# Design review: a minibinder against ribonuclease VapC

The starting design is a helical minibinder of 93 residues, modelled against ribonuclease VapC from unclassified Gemmatimonadota. Every structure and binding outcome described here comes from computational prediction, not measurement.

Target sequence: MGPRILVDTGAWLAVFHRRDQYHDPAAAELRRLRAARTPLVVTNLVLAELHLHLVHGLGPARAADHLETLKSDPLIEEVFADQDLQAAALADWIRRFDDQAFTFTDAVSFALMRARRIPAAFTFDRHFSVAGFRMVPAGRR

Starting design: MSSSEELLKGFSEEKRRAFKRDPGFAARENYEDFKAAGEPVPPEDIEFIRQMLAQAKELLASAKDPEAREKAEFRVKIYGNLLEEMERDRAAQ

Backbone model:
């Protein structure tokens, strides 16, 4: 069983949105992670962002179906962004990397990855590499 | 004790702030936390650092001005140091 992988909003959107430029590599990576039974981690902030985008892109019924599927998946752990994670996100990531446009959601993910020793993220956002984390799938930007 | 802050010794405060934003410095800090917690060293993480070192060497070779060269030199040094440490740690586990 491999180490846990954090999944960001963009990766989920790529999986669920057939016309996304990253759909094919995202779908393939998710299949690979599930086949390996890799534990996946999401934050409540990622799920909130994802839901907003899915409602807009797919409509409320399909958005709810996807969210329910993710919340019921035994391989997916949802972590709530508590006060300590939010403080670390601001101090260690947003304030420190003042030359980057890190979103608060991304900075919380970085703080969580440090706190929970999660070495890699399923993402297409180069900010994860700037933050010093490995990105999967490999060989993309 | 050897730490990511040891690599910053001798630099001005302005340069320390810039180097603390370096992806290699962030990667080293992440590894230091993983190591302190006793986490095993996955081979995928070693390969990631090896790839980042190779990219840093390419940046150094193509650096066009002294500032770009200094940043690339720092990145090569920190990823190289990190890779050697990770390889030692994995061999010992």
């Amino acid at each position: 069983m491999g180490p846990r992988i954090l999944v960001d909003t963009g990766a989920w959107l790529a999986v669920f949105h057939r016309r996304d430029q990253y759909h094919d590599p995202a779908a393939a990576e998710l299949r690979r992670l599930r086949a390996a039974r890799t534990p996946l981690v999401v934050t409540n902030l990622v799920l909130a962002e994802l839901h907003l985008h899915l409602v807009h892109g797919l409509g409320p019924a399909r958005a709810a179906d996807h969210l329910e599927t993710l919340k019921s998946d035994p391989l997916i752990e949802e972590v709530f962004a508590d006060q300590d994670l939010q403080a670390a996100a601001l101090a260690d990531w947003i304030r420190r990397f003042d030359d980057q446009a890190f979103t608060f959601t991304d900075a919380v993910s970085f703080a969580l990855m440090r706190a929970r020793r999660i070495p890699a993220a399923f993402t297409f956002d180069r900010h994860f590499s700037v933050a010093g984390f490995r990105m999967v799938p490999a060989g993309r930007r | 004790m050897s730490s990511s802050e040891e690599l910053l010794k001798g630099f001005s405060e302005e340069k320390r702030r810039a180097f603390k934003r370096d992806p290699g410095f962030a990667a080293r800090e992440n590894y230091e936390d993983f190591k302190a917690a006793g986490e095993p060293v996955p081979p995928e993480d070693i390969e990631f650092i090896r790839q980042m070192l190779a990219q840093a060497k390419e940046l150094l070779a193509s650096a066009k001005d002294p500032e770009a060269r200094e940043k690339a030199e720092f990145r090569v040094k920190i990823y190289g140091n990190l890779l050697e440490e990770m390889e030692r740690d994995r061999a010992a586990q």

Binder helix 3 runs through the middle of the interface. Its P23, A26 and A27 rest on target V130, A131 and G132, while its N30 hydrogen-bonds to target R114 and the backbone of A131 and G132. Further along, binder F34 covers target R117, I118 and P119, and binder A37 also meets R117.

Charge pairs surround this centre: binder E29 with target R96, binder D33 with target R114, and binder R21, in helix 2, with target D98. From helix 4, binder E44, D45 and F48 gather around target R134.

Each variant is built on and compared with the current lead, initially the starting design.

## E39D

Predicted binding is improved by E39D. In this binder loop, glutamate only grazes target R117, whereas aspartate forms a salt bridge with it. The shorter side chain may place its charge better in this setting. Although binder F34 loses contact with target I118, the variant becomes the current lead.

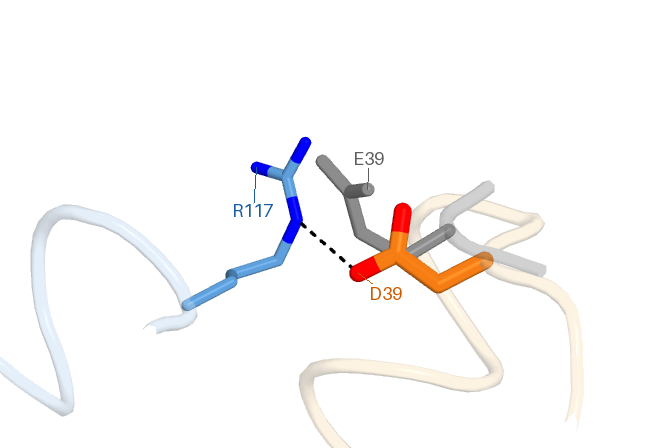
Binder E39D beside target R117, with the old side chain gray, the new one orange and target residues blue. Dashes in these pictures mark polar contacts in a single prediction; some don't hold up in repeat predictions, and the text doesn't count them.

## D39W and E58R

Together, D39W and E58R greatly reduce predicted binding. Tryptophan cannot keep the salt bridge to target R117, while binder E58, in helix 4, has no stable target contact to lose. The missing bridge is a plausible cause, but the variant has no reliable placement and neither substitution is tested alone.

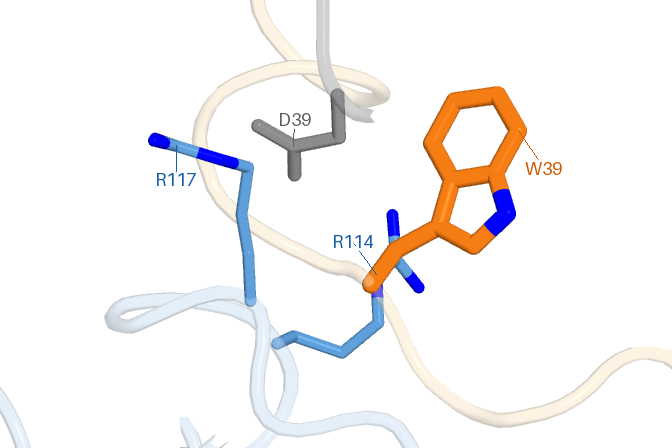
D39W with target R114 and R117, the variant overlaid on the earlier design's pose.

## A26Y

With A26Y, predicted binding is sharply reduced. The helix 3 alanine sits against target A131, but the tyrosine meets target R34, with the binder in a different pose. The original site probably has no room for an aromatic ring.

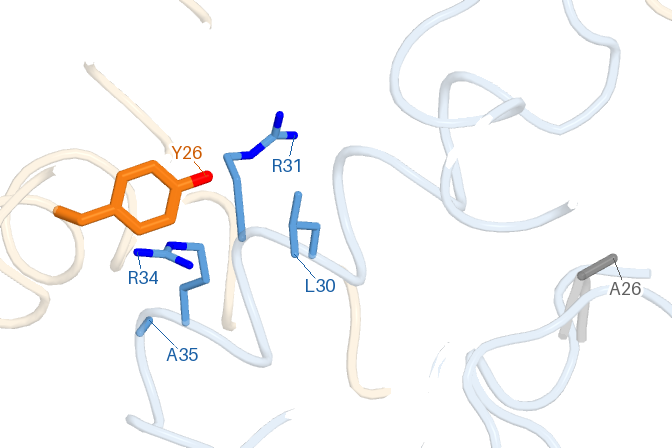
A26Y with target L30, R31, R34 and A35, the old binder overlaid on the new pose.

## F34L

F34L brings a large reduction in predicted binding. In the current lead, this helix 3 phenylalanine lies against target R117 and P119. Leucine may be a poor substitute for its broad, flat surface, though the resulting complex is too uncertain to show new contacts.

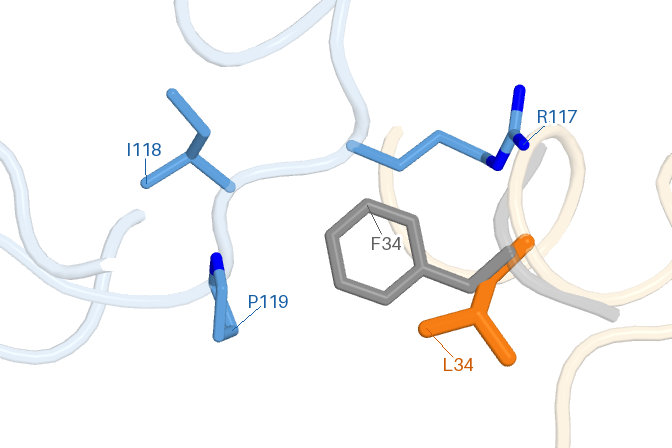
F34L with target R117, I118 and P119.

## E29W

Predicted binding is heavily reduced by E29W. This helix 3 glutamate pairs with both R96 and R114 of the target in the current lead, and with tryptophan the binder finds no dependable pose. Replacing an acid between two arginines with a bulky neutral ring likely removes an electrostatic anchor.

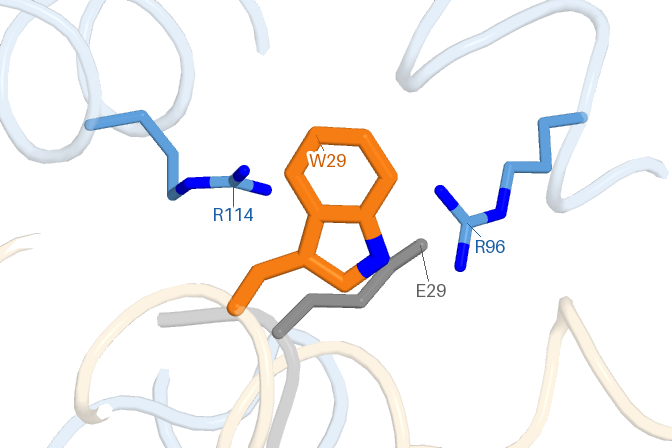
E29W with target R96 and R114, the variant superimposed on the earlier design's pose.

## P23D and D45H

Combining P23D with D45H leaves predicted binding much reduced. The first substitution puts a charge where proline touches the hydrophobic target V130, and the second removes the acid that pairs with target R134. Either could be responsible, and the binder's position is too doubtful to tell.

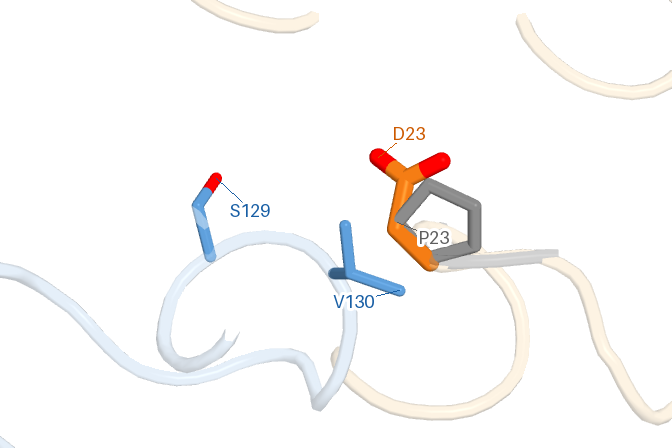
P23D with target S129 and V130.

## E44Q

E44Q reduces predicted binding. Both glutamate and glutamine at this helix 4 position lie against target R134, so the contacts alone do not explain the loss. The negative charge may attract the arginine even without a salt bridge.

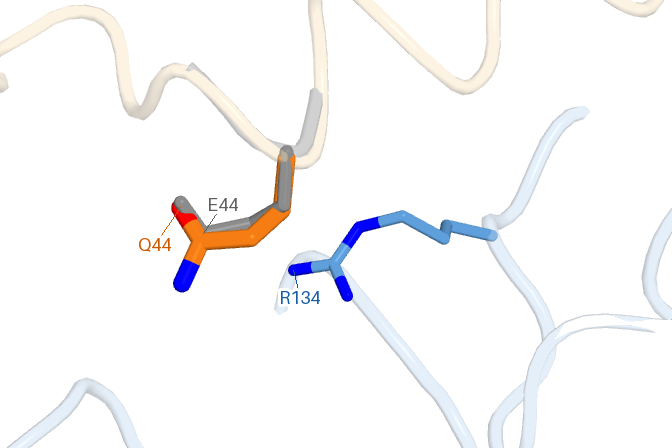
E44Q next to target R134.

## D45W

Predicted binding is greatly reduced with D45W. The helix 4 aspartate forms a salt bridge with target R134, which tryptophan cannot replace, and no trustworthy pose emerges. Lost charge and added bulk are both possible causes.

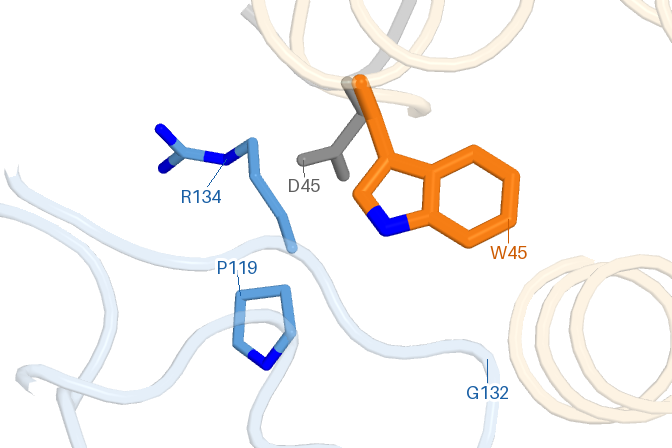
D45W with target P119, G132 and R134.

## D45P

D45P also reduces predicted binding severely. The acid facing target R134 is again gone, and the docking is again uncertain. Proline may distort helix 4, but the simplest reading of the histidine, tryptophan and proline variants is that the salt bridge matters.

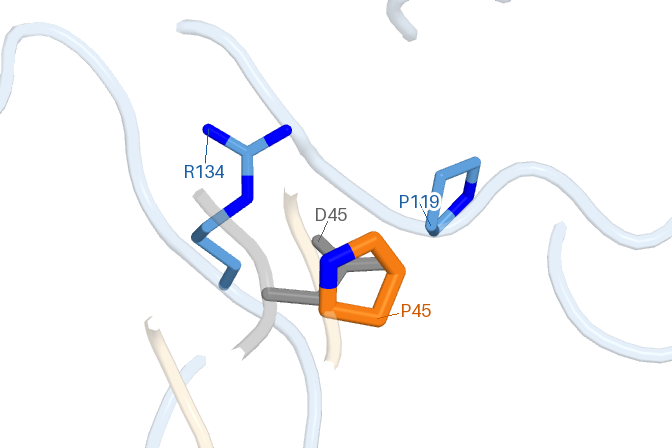
D45P with target P119 and R134.

## E44W

A steep reduction in predicted binding follows E44W. Glutamate rests on target R134, whereas the tryptophan variant cannot be placed reliably. Like glutamine, tryptophan removes the charge, and its bulk may account for the larger penalty.

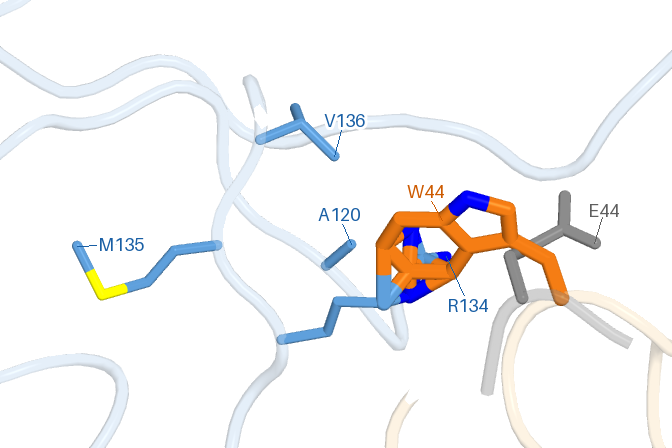
E44W with target A120, R134, M135 and V136.

## Q51E

Q51E leaves predicted binding essentially unchanged. The helix 4 glutamine only brushes target R141, and glutamate finds no lasting partner. An extra acid seems to offer little at this fringe, and the substitution is not kept.

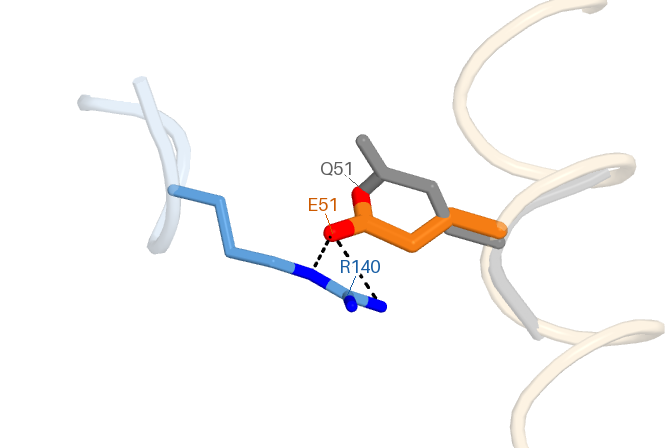
Q51E with target R140.

## D33A

With D33A, predicted binding is improved. This helix 3 position gives up a salt bridge to target R114, leaving alanine in only glancing contact with target R114 and R117. Elsewhere, binder K20 gains packing against target R96, and binder N30 gains a hydrogen bond to the backbone of target A131 while losing its packing against R114.

Since binder E29 already pairs with R114, the aspartate may be dispensable, and removing it may let the helix settle better. This variant becomes the current lead, carrying E39D and D33A.

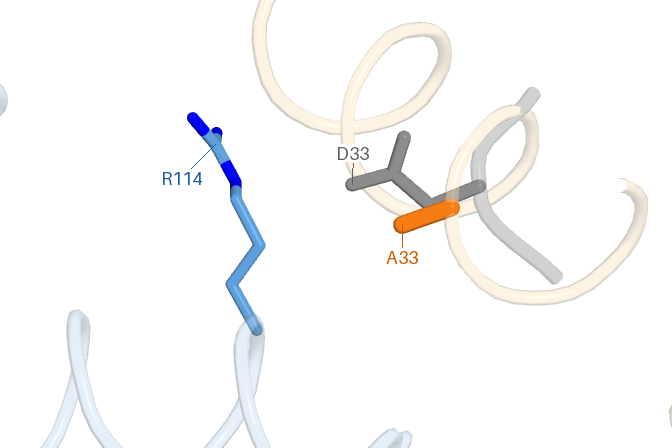
D33A next to target R114.

## K20R

Predicted binding stays about the same with K20R. Lysine and arginine at this helix 2 position both lean on target R96, suggesting that either long side chain can provide the contact. The current lead keeps lysine.

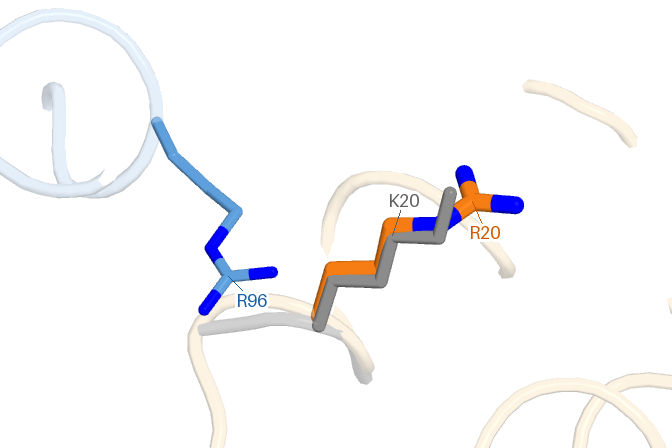
K20R next to target R96.

## F34I and F48W

Made together, F34I and F48W improve predicted binding. Binder I34 keeps the contact with target R117 but loses target P119, which binder loop residue P42 now touches. In helix 4, W48 covers the same target residues as phenylalanine did (G132, F133 and R134), and binder E44 gains a salt bridge to R134.

The larger ring may fill this surface more fully, but neither substitution can be credited alone. Given the F34L result, isoleucine could be helpful, neutral or a cost that tryptophan offsets. Both substitutions join the current lead.

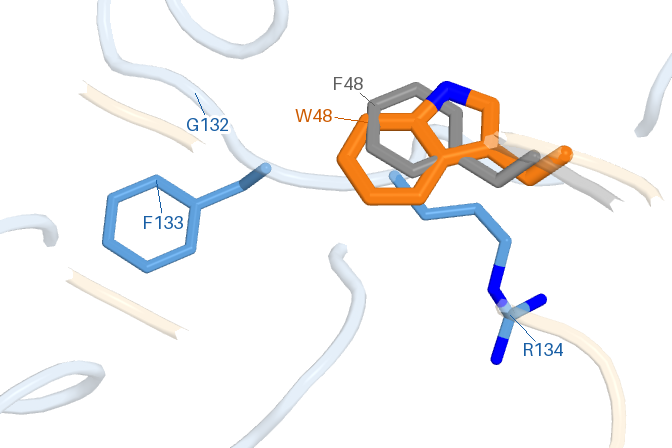
F48W with target G132, F133 and R134.

## P23I and E29K

Predicted binding is drastically reduced by P23I with E29K. Isoleucine replaces the proline on target V130, lysine replaces the acid between target R96 and R114, and the pose becomes unreliable. Charge repulsion is a likely cause, consistent with the loss of this acid in E29W, though the proline substitution may contribute.

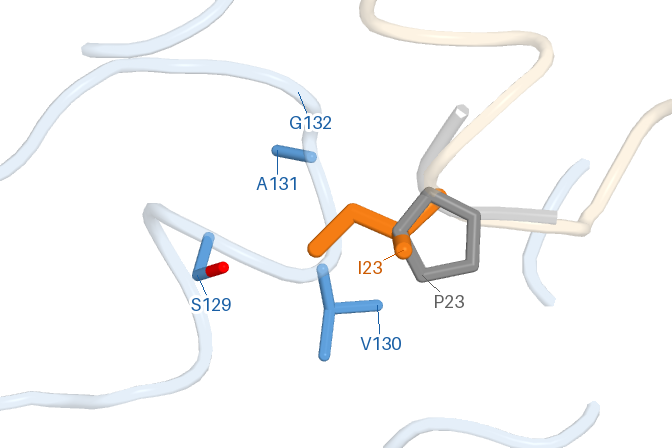
P23I with target S129, V130, A131 and G132, the variant overlaid on the earlier design's pose.

## D39E

The reversion D39E makes no appreciable difference to predicted binding. Both acids now lie against target R117 and form a salt bridge with it. Aspartate's earlier advantage therefore seems to depend on its surroundings, which have since changed. The current lead retains D39.

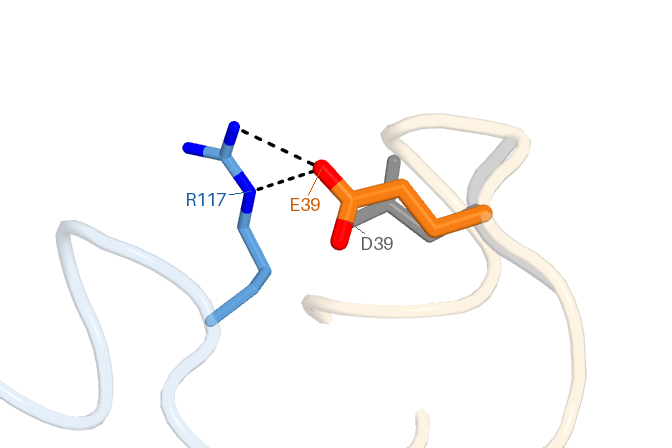
D39E next to target R117.

## A33E

After A33E, predicted binding is effectively unchanged. Glutamate rests against target R114, which alanine hardly reaches, but it does not restore the salt bridge made by aspartate. Because an acid is tolerated here, the gain from D33A probably reflects local fit more than removal of charge. Alanine stays.

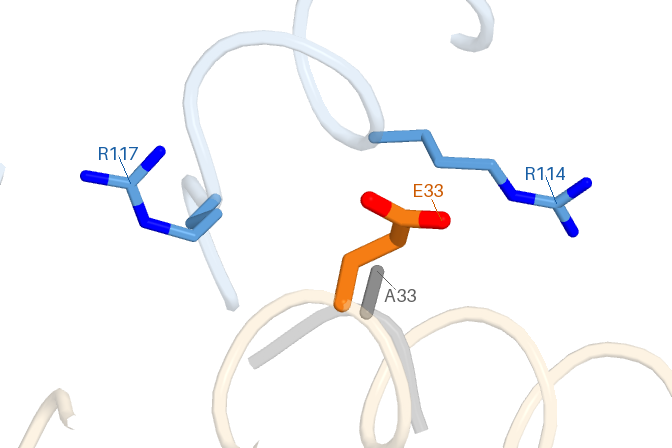
A33E with target R114 and R117.

## The final design

The best design overall carries D33A, F34I, E39D and F48W. Its modelled interface is confident, and its predicted binding is greatly improved over the start.

Final sequence: MSSSEELLKGFSEEKRRAFKRDPGFAARENYEAIKAAGDPVPPEDIEWIRQMLAQAKELLASAKDPEAREKAEFRVKIYGNLLEEMERDRAAQ

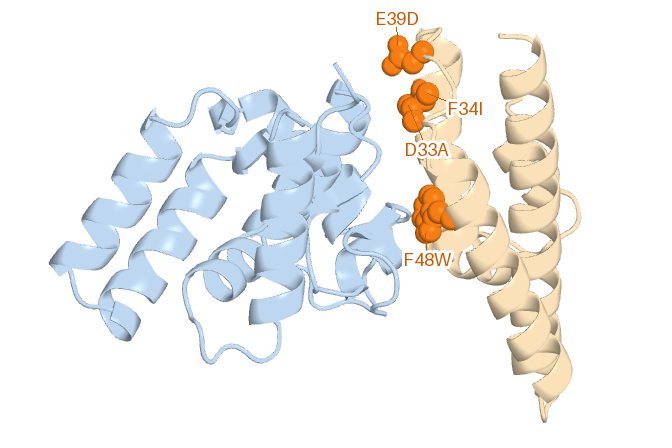
The final complex, with the target pale blue, the binder pale orange and side chains that differ from the start as orange spheres.

## What this target wants from a binder

The predictions favor acids placed against the target's arginines: binder E29 between R96 and R114, aspartate or glutamate at binder position 39 for R117, and binder E44 and D45 at R134. Placement appears to matter more than total charge, since an acid adds nothing at position 51 and alanine suffices at 33.

At the centre, the favored design keeps compact binder residues P23, A26 and A27 against target V130 to G132. It also retains the hydrogen bonds of binder N30 and pairs binder R21 with target D98 and D99, though neither binder position is varied. Lysine and arginine serve about equally at binder position 20. For hydrophobic packing, the predictions prefer binder I34 and W48 as a pair, facing target R117 and G132 to R134 respectively.

They argue against neutralizing or reversing the acids at binder positions 29, 44 and 45, placing a large ring at 26, or exchanging F34 for leucine on its own.